Client: The target is the Calcineurin-like phosphoesterase domain-containing protein from Chitinophaga, with this sequence: MILIGDIHGGYPEILYQLKRRDITKANIIQVGDWGLGFNSKARDISILKQIDKFLIQSQNFLYILRGNHDNKWFWDNRESIQLECIKLVQDYEVLTIENRKVLFIGGGISIDRKSRTIGKDYWEDEKVIFDTATIQSIPTQQIDLVISHIAPQEAWPYIIPPIVTHYASNDAQLMQELHQERAIMSQIYAAVNQAGCKEWYYGHYHESNTIIVEGMKFRCLAAMEIIES

The starting minibinder is: RRRTRRERREADQEELALLRELYEKYVAETEEDRRRYRELERAFERTRGSDDEAARQALIRAYEAAFRAHAEEQRRRHYAPW

Co-folded model of the target and the binder:
């Protein structure tokens, strides 16, 4: 399967790279921050349908995870968009892809949310959804792989970089909410570790990074990064 | 076996056709974008059926640079520090 990092609306570049690498007949998983919501809904739907045609011709299938710079409206209204080779994957969805059980966890907090405009480039429903009942059911399942946008506490980054403390100076709740959100992700980590999961891919932080924690491989993808898993 | 001159020209023209389609569909949105698109279109028509391999490769690089610039502009527009 093919994995893609954050693209933030860089559609012609990513489509060209898929062609240049001769990627055909593949399952492709994008780790959030596709860029949905930064044009009109009609324009973003039109772009999705054109990319769908491109993927049909190359016999590829694309799974898009919700990131913090994506309007959740598209996931909530996905059935009305009618796509053949693109799936907007729901939070906590478990899919069998290439004989692997893949758990998807979308969302994240935008550190610059105070500088954004609600409904234009920020949506208050961007956060990771805390679903306690679903998390508690995970240890009884077989999960081979997690795809998320943000990381649990156990994975890189470990250190709060200056850019986060910069935005926290004008957002009194930011640091607390960031810690709480990664704590939710750490509950998911504990549950999938019990479910036999050995691989976890994520994006958001815009750097390529690999770490192993308690036998779990965590791989962060950089923006526009394309890897095979 | 090395590709012939004809085979290299045909491969370049196929790549240029793809680059042009992607630019037209996804990049050319503002009046400034459309102006740049017309410049690339004129260059595309001049290289059409050309034996000048250097000119075809230069146009491929021009499209590639335009796509990278578009991707960077989209990232700035999104302002995605995390």
């Amino acid at each position: 399967m093919i994995l893609i990092g954050d693209i933030h609306g860089g559609y012609p570049e990513i489509l060209y790279q898929l062609k240049r690498r001769d990627i055909t007949k593949a399952n492709i998983i994008q780790v959030g921050d596709w860029g949905l919501g930064f044009n009109s809904k009609a324009r973003d739907i039109s772009i999705l349908k054109q990319i769908d045609k491109f993927l049909i011709q190359s016999q590829n299938f694309l799974y898009i995870l919700r990131g913090n710079h994506d309007n959740k409206w598209f996931w909530d209204n996905r059935e009305s968009i009618q796509l053949e080779c693109i799936k907007l994957v729901q939070d906590y969805e478990v899919l069998t892809i290439e004989n692997r059980k893949v758990l998807f966890i979308g969302g994240g907090i935008s550190i610059d949310r105070k500088s954004r405009t609600i409904g234009k480039d920020y949506w208050e429903d961007e956060k990771v959804i805390f679903d306690t009942a679903t998390i508690q059911s995970i240890p009884t399942q077989q999960i081979d792989l997690v795809i998320s946008h943000i990381a649990p506490q156990e994975a890189w980054p470990y250190i709060i970089p200056p850019i986060v403390t910069h935005y926290a100076s004008n957002d009194a709740q930011l640091m607390q909410e960031l810690h709480q959100e990664r704590a939710i992700m750490s509950q998911i980590y504990a549950a999938v570790n019990q479910a036999g999961c050995k691989e976890w891919y994520y994006g958001h932080y815009h750097e390529s990074n690999t770490i192993i924690v308690e036998g779990m491989k965590f791989r962060c993808l950089a923006a526009m990064e394309i890897i095979e898993s | 076996r090395r590709r012939t001159r004809r085979e290299r020209r045909e491969a370049d023209q196929e790549e240029l056709a793809l680059l042009r389609e992607l630019y037209e569909k996804y990049v050319a949105e503002t009046e400034e974008d459309r102006r740049r698109y017309r410049e690339l279109e004129r260059a595309f028509e001049r290289t059409r059926g050309s034996d000048d391999e250097a000119a075809r490769q230069a146009l491929i690089r021009a499209y590639e640079a335009a796509f990278r610039a578009h991707a960077e502009e989209q990232r700035r527009r999104h302002y995605a520090p995390w």

Consultant: All structures and binding effects here are computed predictions, with no experimental measurements behind them.

Client: What happens with E to Y at position 15 of the binder?

Consultant: Predicted affinity falls sharply. E15, in the binder's first helix, hydrogen-bonds to target Y16 and rests against it. With tyrosine there is no reliable model of the complex, so crowding by the larger ring is only a guess.

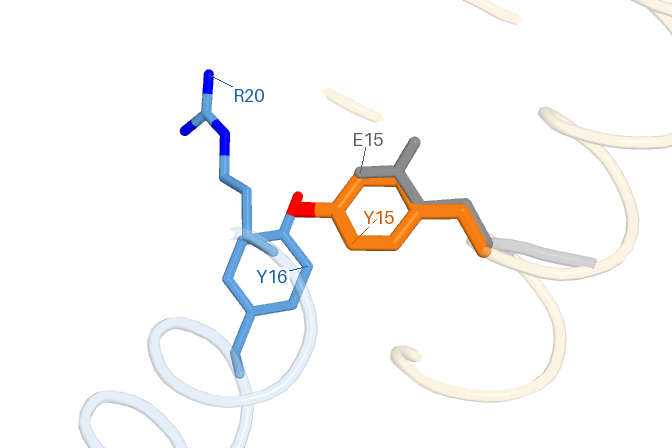
E to Y at position 15, overlaid on the earlier design's pose near target Y16 and R20, with the old side chain gray, the new one orange and target residues blue. These views use one predicted model apiece and draw its polar contacts as dashes; the description keeps to bonds found in a majority of the models.

Client: What about L to K at position 19 with L to V at position 22?

Consultant: The pair is predicted to bind far more weakly. Both first-helix leucines lie against target Y16, and L22 also touches target L15. The variant's placement is uncertain. Adding charge and shortening a side chain may spoil this hydrophobic patch, but neither replacement can be singled out.

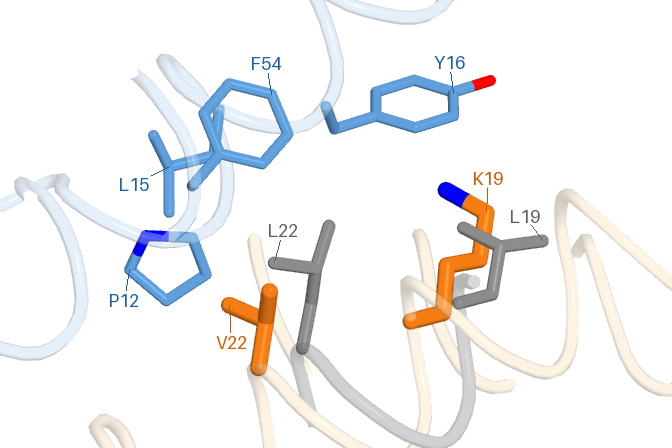
L to K at position 19 and L to V at position 22, with target P12, L15, Y16 and F54.

Client: And L to M at position 18?

Consultant: That is predicted to be harmless, though no improvement. Either side chain leans on target K19 from the first helix, which suggests a flexible hydrophobic residue can stand in for leucine.

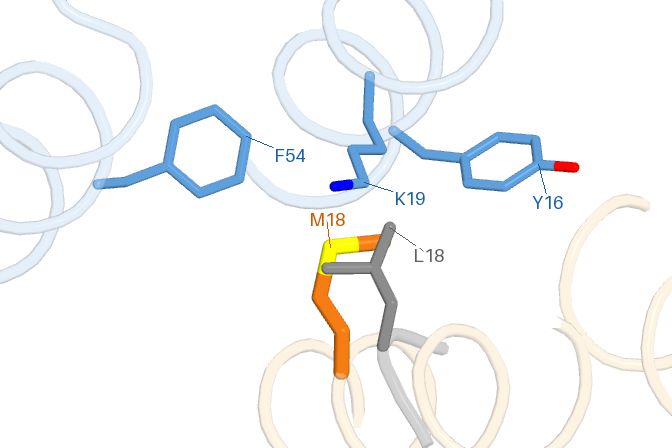
L to M at position 18, with target Y16, K19 and F54.

Client: How does E to D at position 15 fare?

Consultant: Predicted affinity hardly moves. The shorter aspartate has no lasting contact with the target, so the glutamate's hydrogen bond to target Y16 appears dispensable. The starting design remains the current lead.

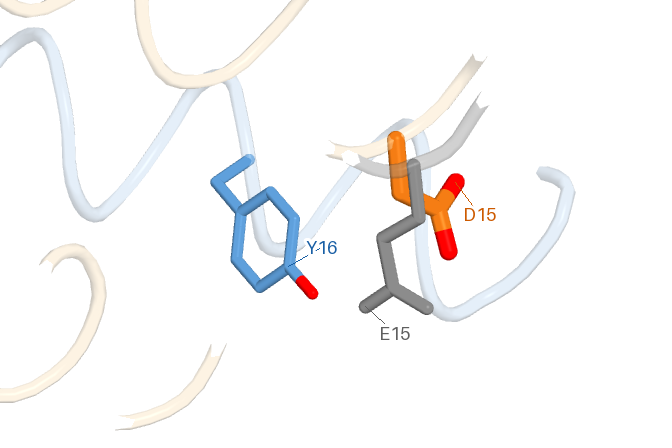
E to D at position 15, with target Y16.

Client: What does F to W at position 67 do?

Consultant: It gives a poorer predicted binder. From the third helix, either ring covers target P12, E13 and Y16. However, binder H70 loses touch with target P12, and binder Q74 with target G9. Despite new contacts near the binder's tail, the bigger ring may nudge this helix out of place.

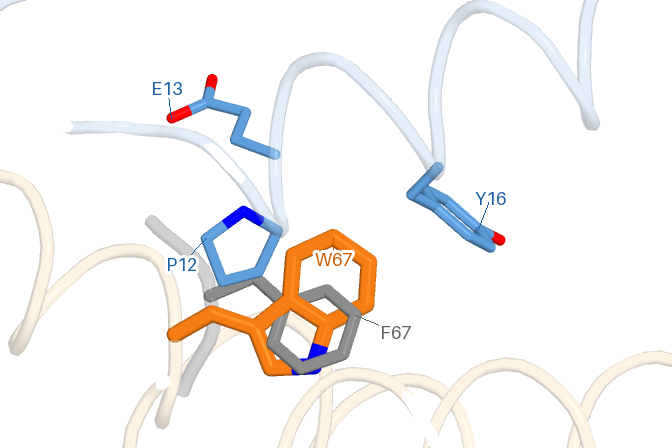
F to W at position 67, with target P12, E13 and Y16.

Client: And Y to L at position 79?

Consultant: Predicted binding is about the same. Y79, at the end of the third helix, makes a backbone hydrogen bond to target R116, while leucine only grazes target H69 and R116. The tyrosine seems to contribute little.

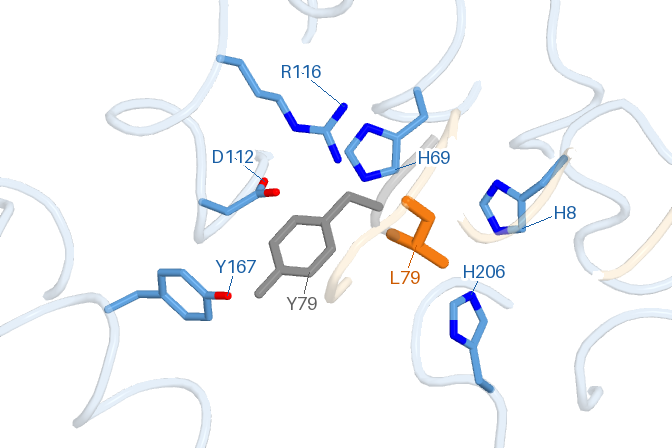
Y to L at position 79, with nearby target residues including H69 and R116.

Client: What comes of R to I at position 68?

Consultant: The variant is predicted to bind more tightly and becomes the current lead. Both side chains only brush target E13 from the third helix, so the contacts do not explain the gain.

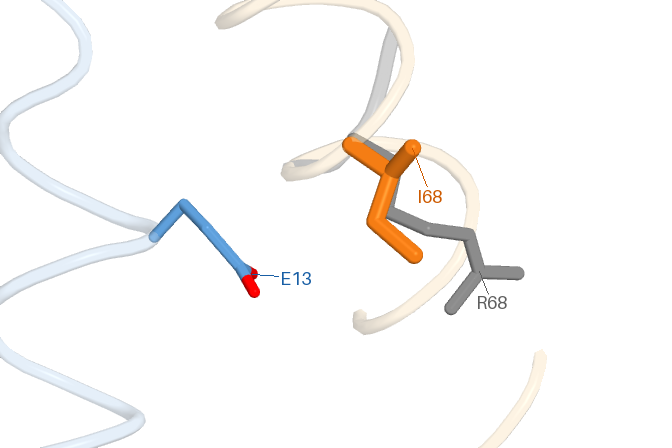
R to I at position 68, with target E13.

Client: Suppose a step combines F to G at position 67 with R to I at position 77?

Consultant: Predicted affinity drops steeply. Glycine gives up the ring's packing on target P12, E13 and Y16, and is also a poor helix former. Binder R77, further along that helix, only skims target F38 in the current lead, and isoleucine makes no stable contact. The missing ring is the likelier cause, though this step cannot separate them.

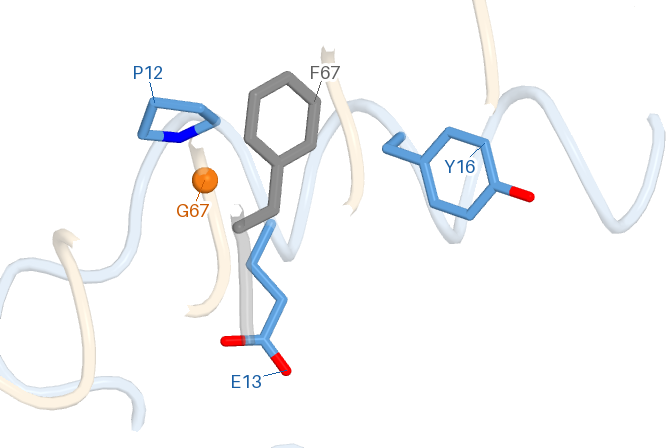
F to G at position 67, with target P12, E13 and Y16.

Client: What about L to N at position 22 with F to L at position 67?

Consultant: Together they are predicted to be very harmful. Asparagine trades packing on target L15 and Y16 for a hydrogen bond to the backbone of target P12. Leucine at 67 keeps target P12 and Y16 but loses E13. Either replacement could leave this surface less well covered.

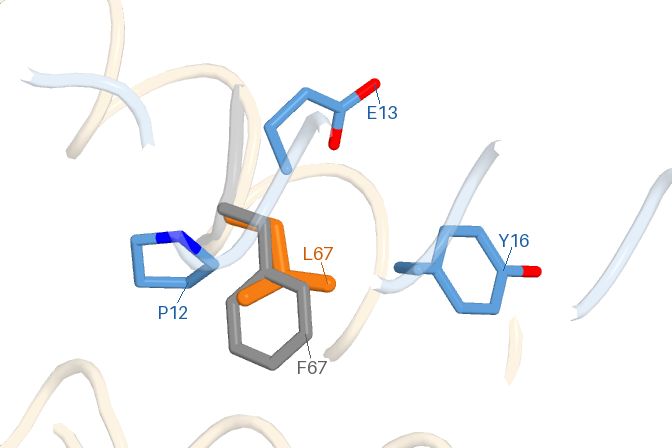
F to L at position 67, with target P12, E13 and Y16.

Client: And F to M at position 67 alone?

Consultant: This is a much poorer predicted binder. Methionine also reaches target P12 and Y16 but not E13, although binder A71 now touches that residue. Given the tryptophan result, the site seems to need a flat ring of phenylalanine's size.

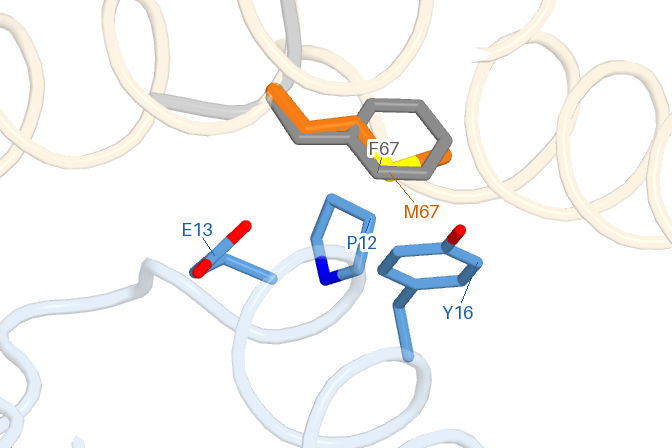
F to M at position 67, with target P12, E13 and Y16.

Client: How about Q to E at position 74?

Consultant: Predicted affinity falls a long way. Both residues sit against target G9 from the third helix, so that contact does not account for it. A negative charge may be costly to bury against this loop, where a neutral amide is tolerated.

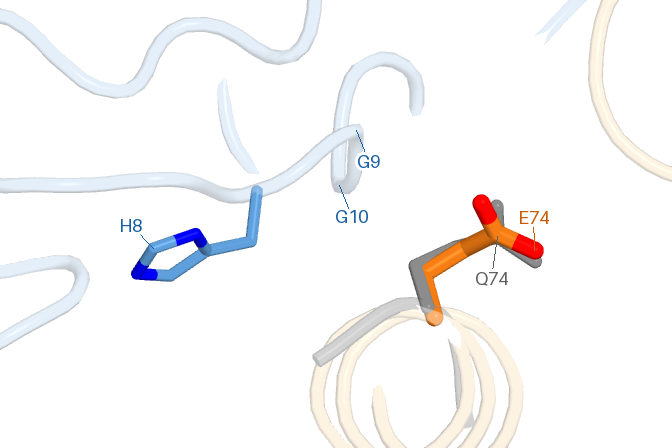
Q to E at position 74, with target H8, G9 and G10.

Client: And R to D at position 75, next door?

Consultant: It is predicted to bind more weakly. Arginine lies against target H8, whereas aspartate hydrogen-bonds to it. The long side chain's packing may be worth more than that bond, or the reversed charge may be unfavorable.

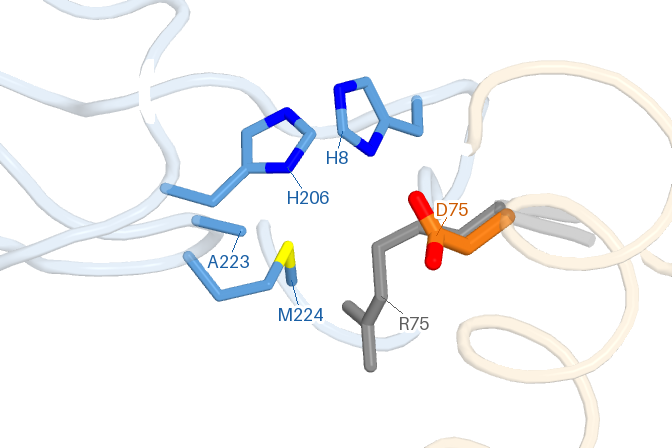
R to D at position 75, with target H8, H206, A223 and M224.

Client: What follows from Y to W at position 26?

Consultant: The replacement is predicted to be strongly harmful. Y26, in the first helix, nestles among target Y11, P12, L15, I47 and Q50. Tryptophan keeps these and adds target I51, so lost contacts are not the explanation. It may be too bulky to sit comfortably.

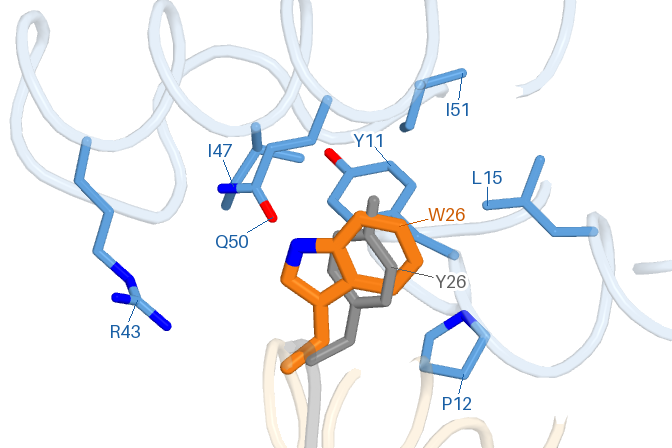
Y to W at position 26, with target Y11, P12, L15, R43, I47, Q50 and I51.

Client: What about E to V at position 15?

Consultant: Predicted affinity rises, and this becomes the current lead, retaining I68. Valine gives up the hydrogen bond to target Y16 and a salt bridge to target R20, and only grazes Y16. Elsewhere, binder R75 gains contact with target H206. The cause is unclear, but the valine, aspartate and tyrosine results suggest that compactness matters more here than polar bonds.

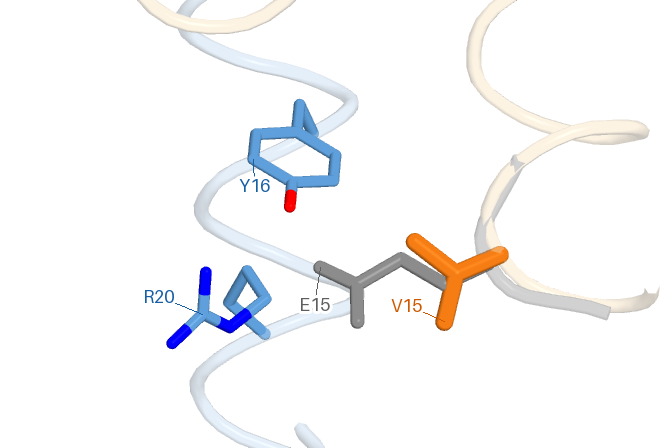
E to V at position 15, with target Y16 and R20.

Client: And Y to F at position 26?

Consultant: Predicted affinity is essentially unchanged, so the current lead stands. Phenylalanine keeps the tyrosine's neighbors and adds target Q50 and F54, while binder L18, E21 and L22 also meet F54. Binder R75 loses target H206. The hydroxyl appears unnecessary in this largely hydrophobic pocket.

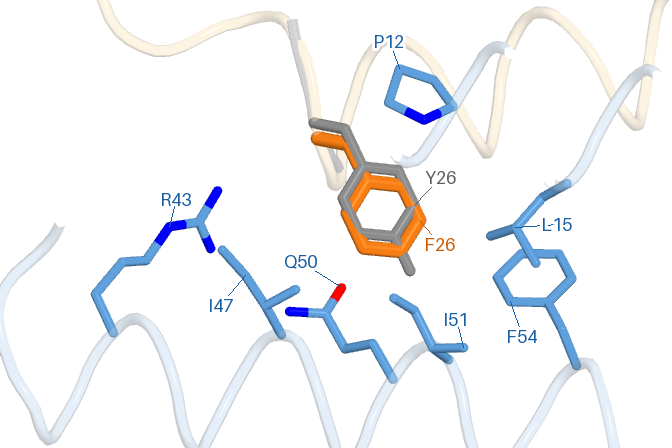
Y to F at position 26, with target P12, L15, R43, I47, Q50, I51 and F54.

Client: What if Y to F at position 26 comes with Y to G at position 79?

Consultant: That is a better predicted binder, and both replacements enter the current lead. F26 again reaches target F54. Glycine loses the backbone hydrogen bond to target R116 and makes only faint contacts, while binder W82 gains packing on target H206. Since F26 alone makes no clear difference, glycine seems to tip the balance, at least alongside it. Its flexibility may let the tail settle in a way leucine does not.

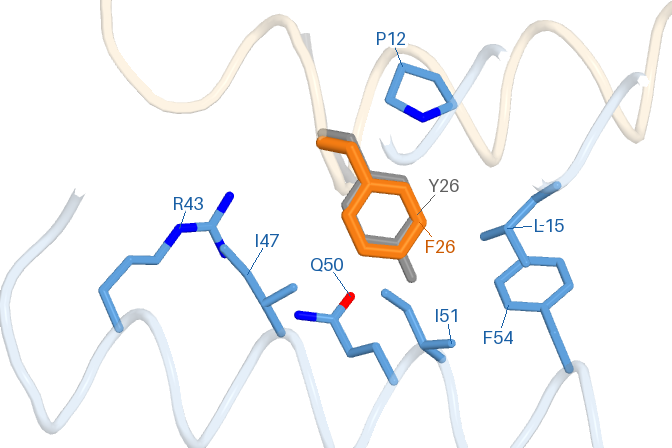
Y to F at position 26, with target P12, L15, R43, I47, Q50, I51 and F54.

Client: And L to Y at position 19 with E to D at position 64?

Consultant: This variant is predicted to bind much more weakly. Y19 still lies against target Y16, and D64, in the third helix, keeps the glutamate's hydrogen bond to it. But D64 sits near the like-charged target E13, and binder E29 stops packing against target R43. Repulsion, the bulkier ring or both could be responsible.

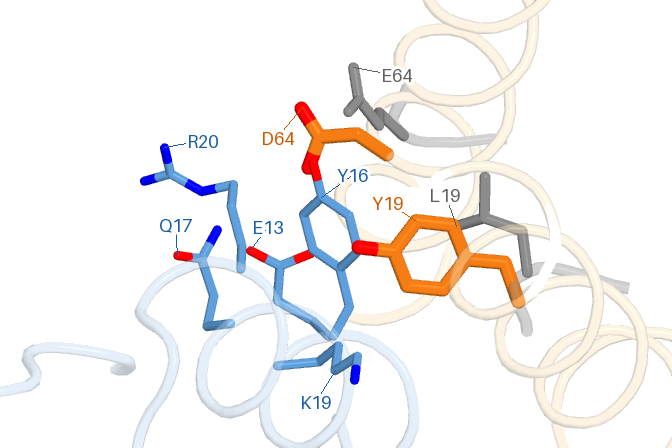
L to Y at position 19 and E to D at position 64, with target E13, Y16, Q17, K19 and R20.

Client: Which design is best overall?

Consultant: The one carrying V15, F26, I68 and G79, which is predicted to bind far more tightly than the start, with a confidently modelled interface: RRRTRRERREADQEVLALLRELYEKFVAETEEDRRRYRELERAFERTRGSDDEAARQALIRAYEAAFIAHAEEQRRRHGAPW

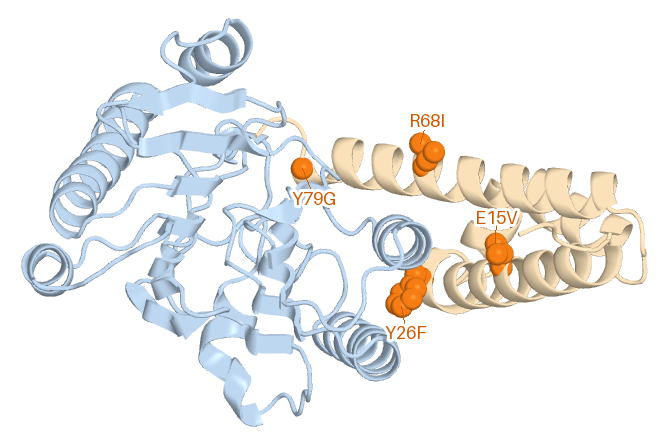
The whole final complex, with the target pale blue, the binder pale orange and side chains that differ from the start as orange spheres.

Client: So what does this target want from a binder?

Consultant: The predictions favor hydrophobic cover over target P12, L15 and Y16, supplied by binder L19, L22 and F67, with E64 hydrogen-bonding to Y16. They favor phenylalanine at binder position 67, and phenylalanine or tyrosine at 26, in the pocket by target I47 and I51.

Near target H8 and G9, they favor neutral Q74 and the long R75. Binder E29 pairs with target R43, and binder H78, P81 and W82 hold the tail against target residues including F38, I163 and Y205, though no step probes those positions. At the edges, the predictions favor valine at binder position 15, isoleucine at 68 and glycine at 79.

They disfavor tryptophan at 26 or 67, tyrosine at 15, losing the ring at 67, and acidic residues at 74 or 75. Less certainly, since the evidence comes from paired replacements, they also disfavor disturbing L19, L22 or E64.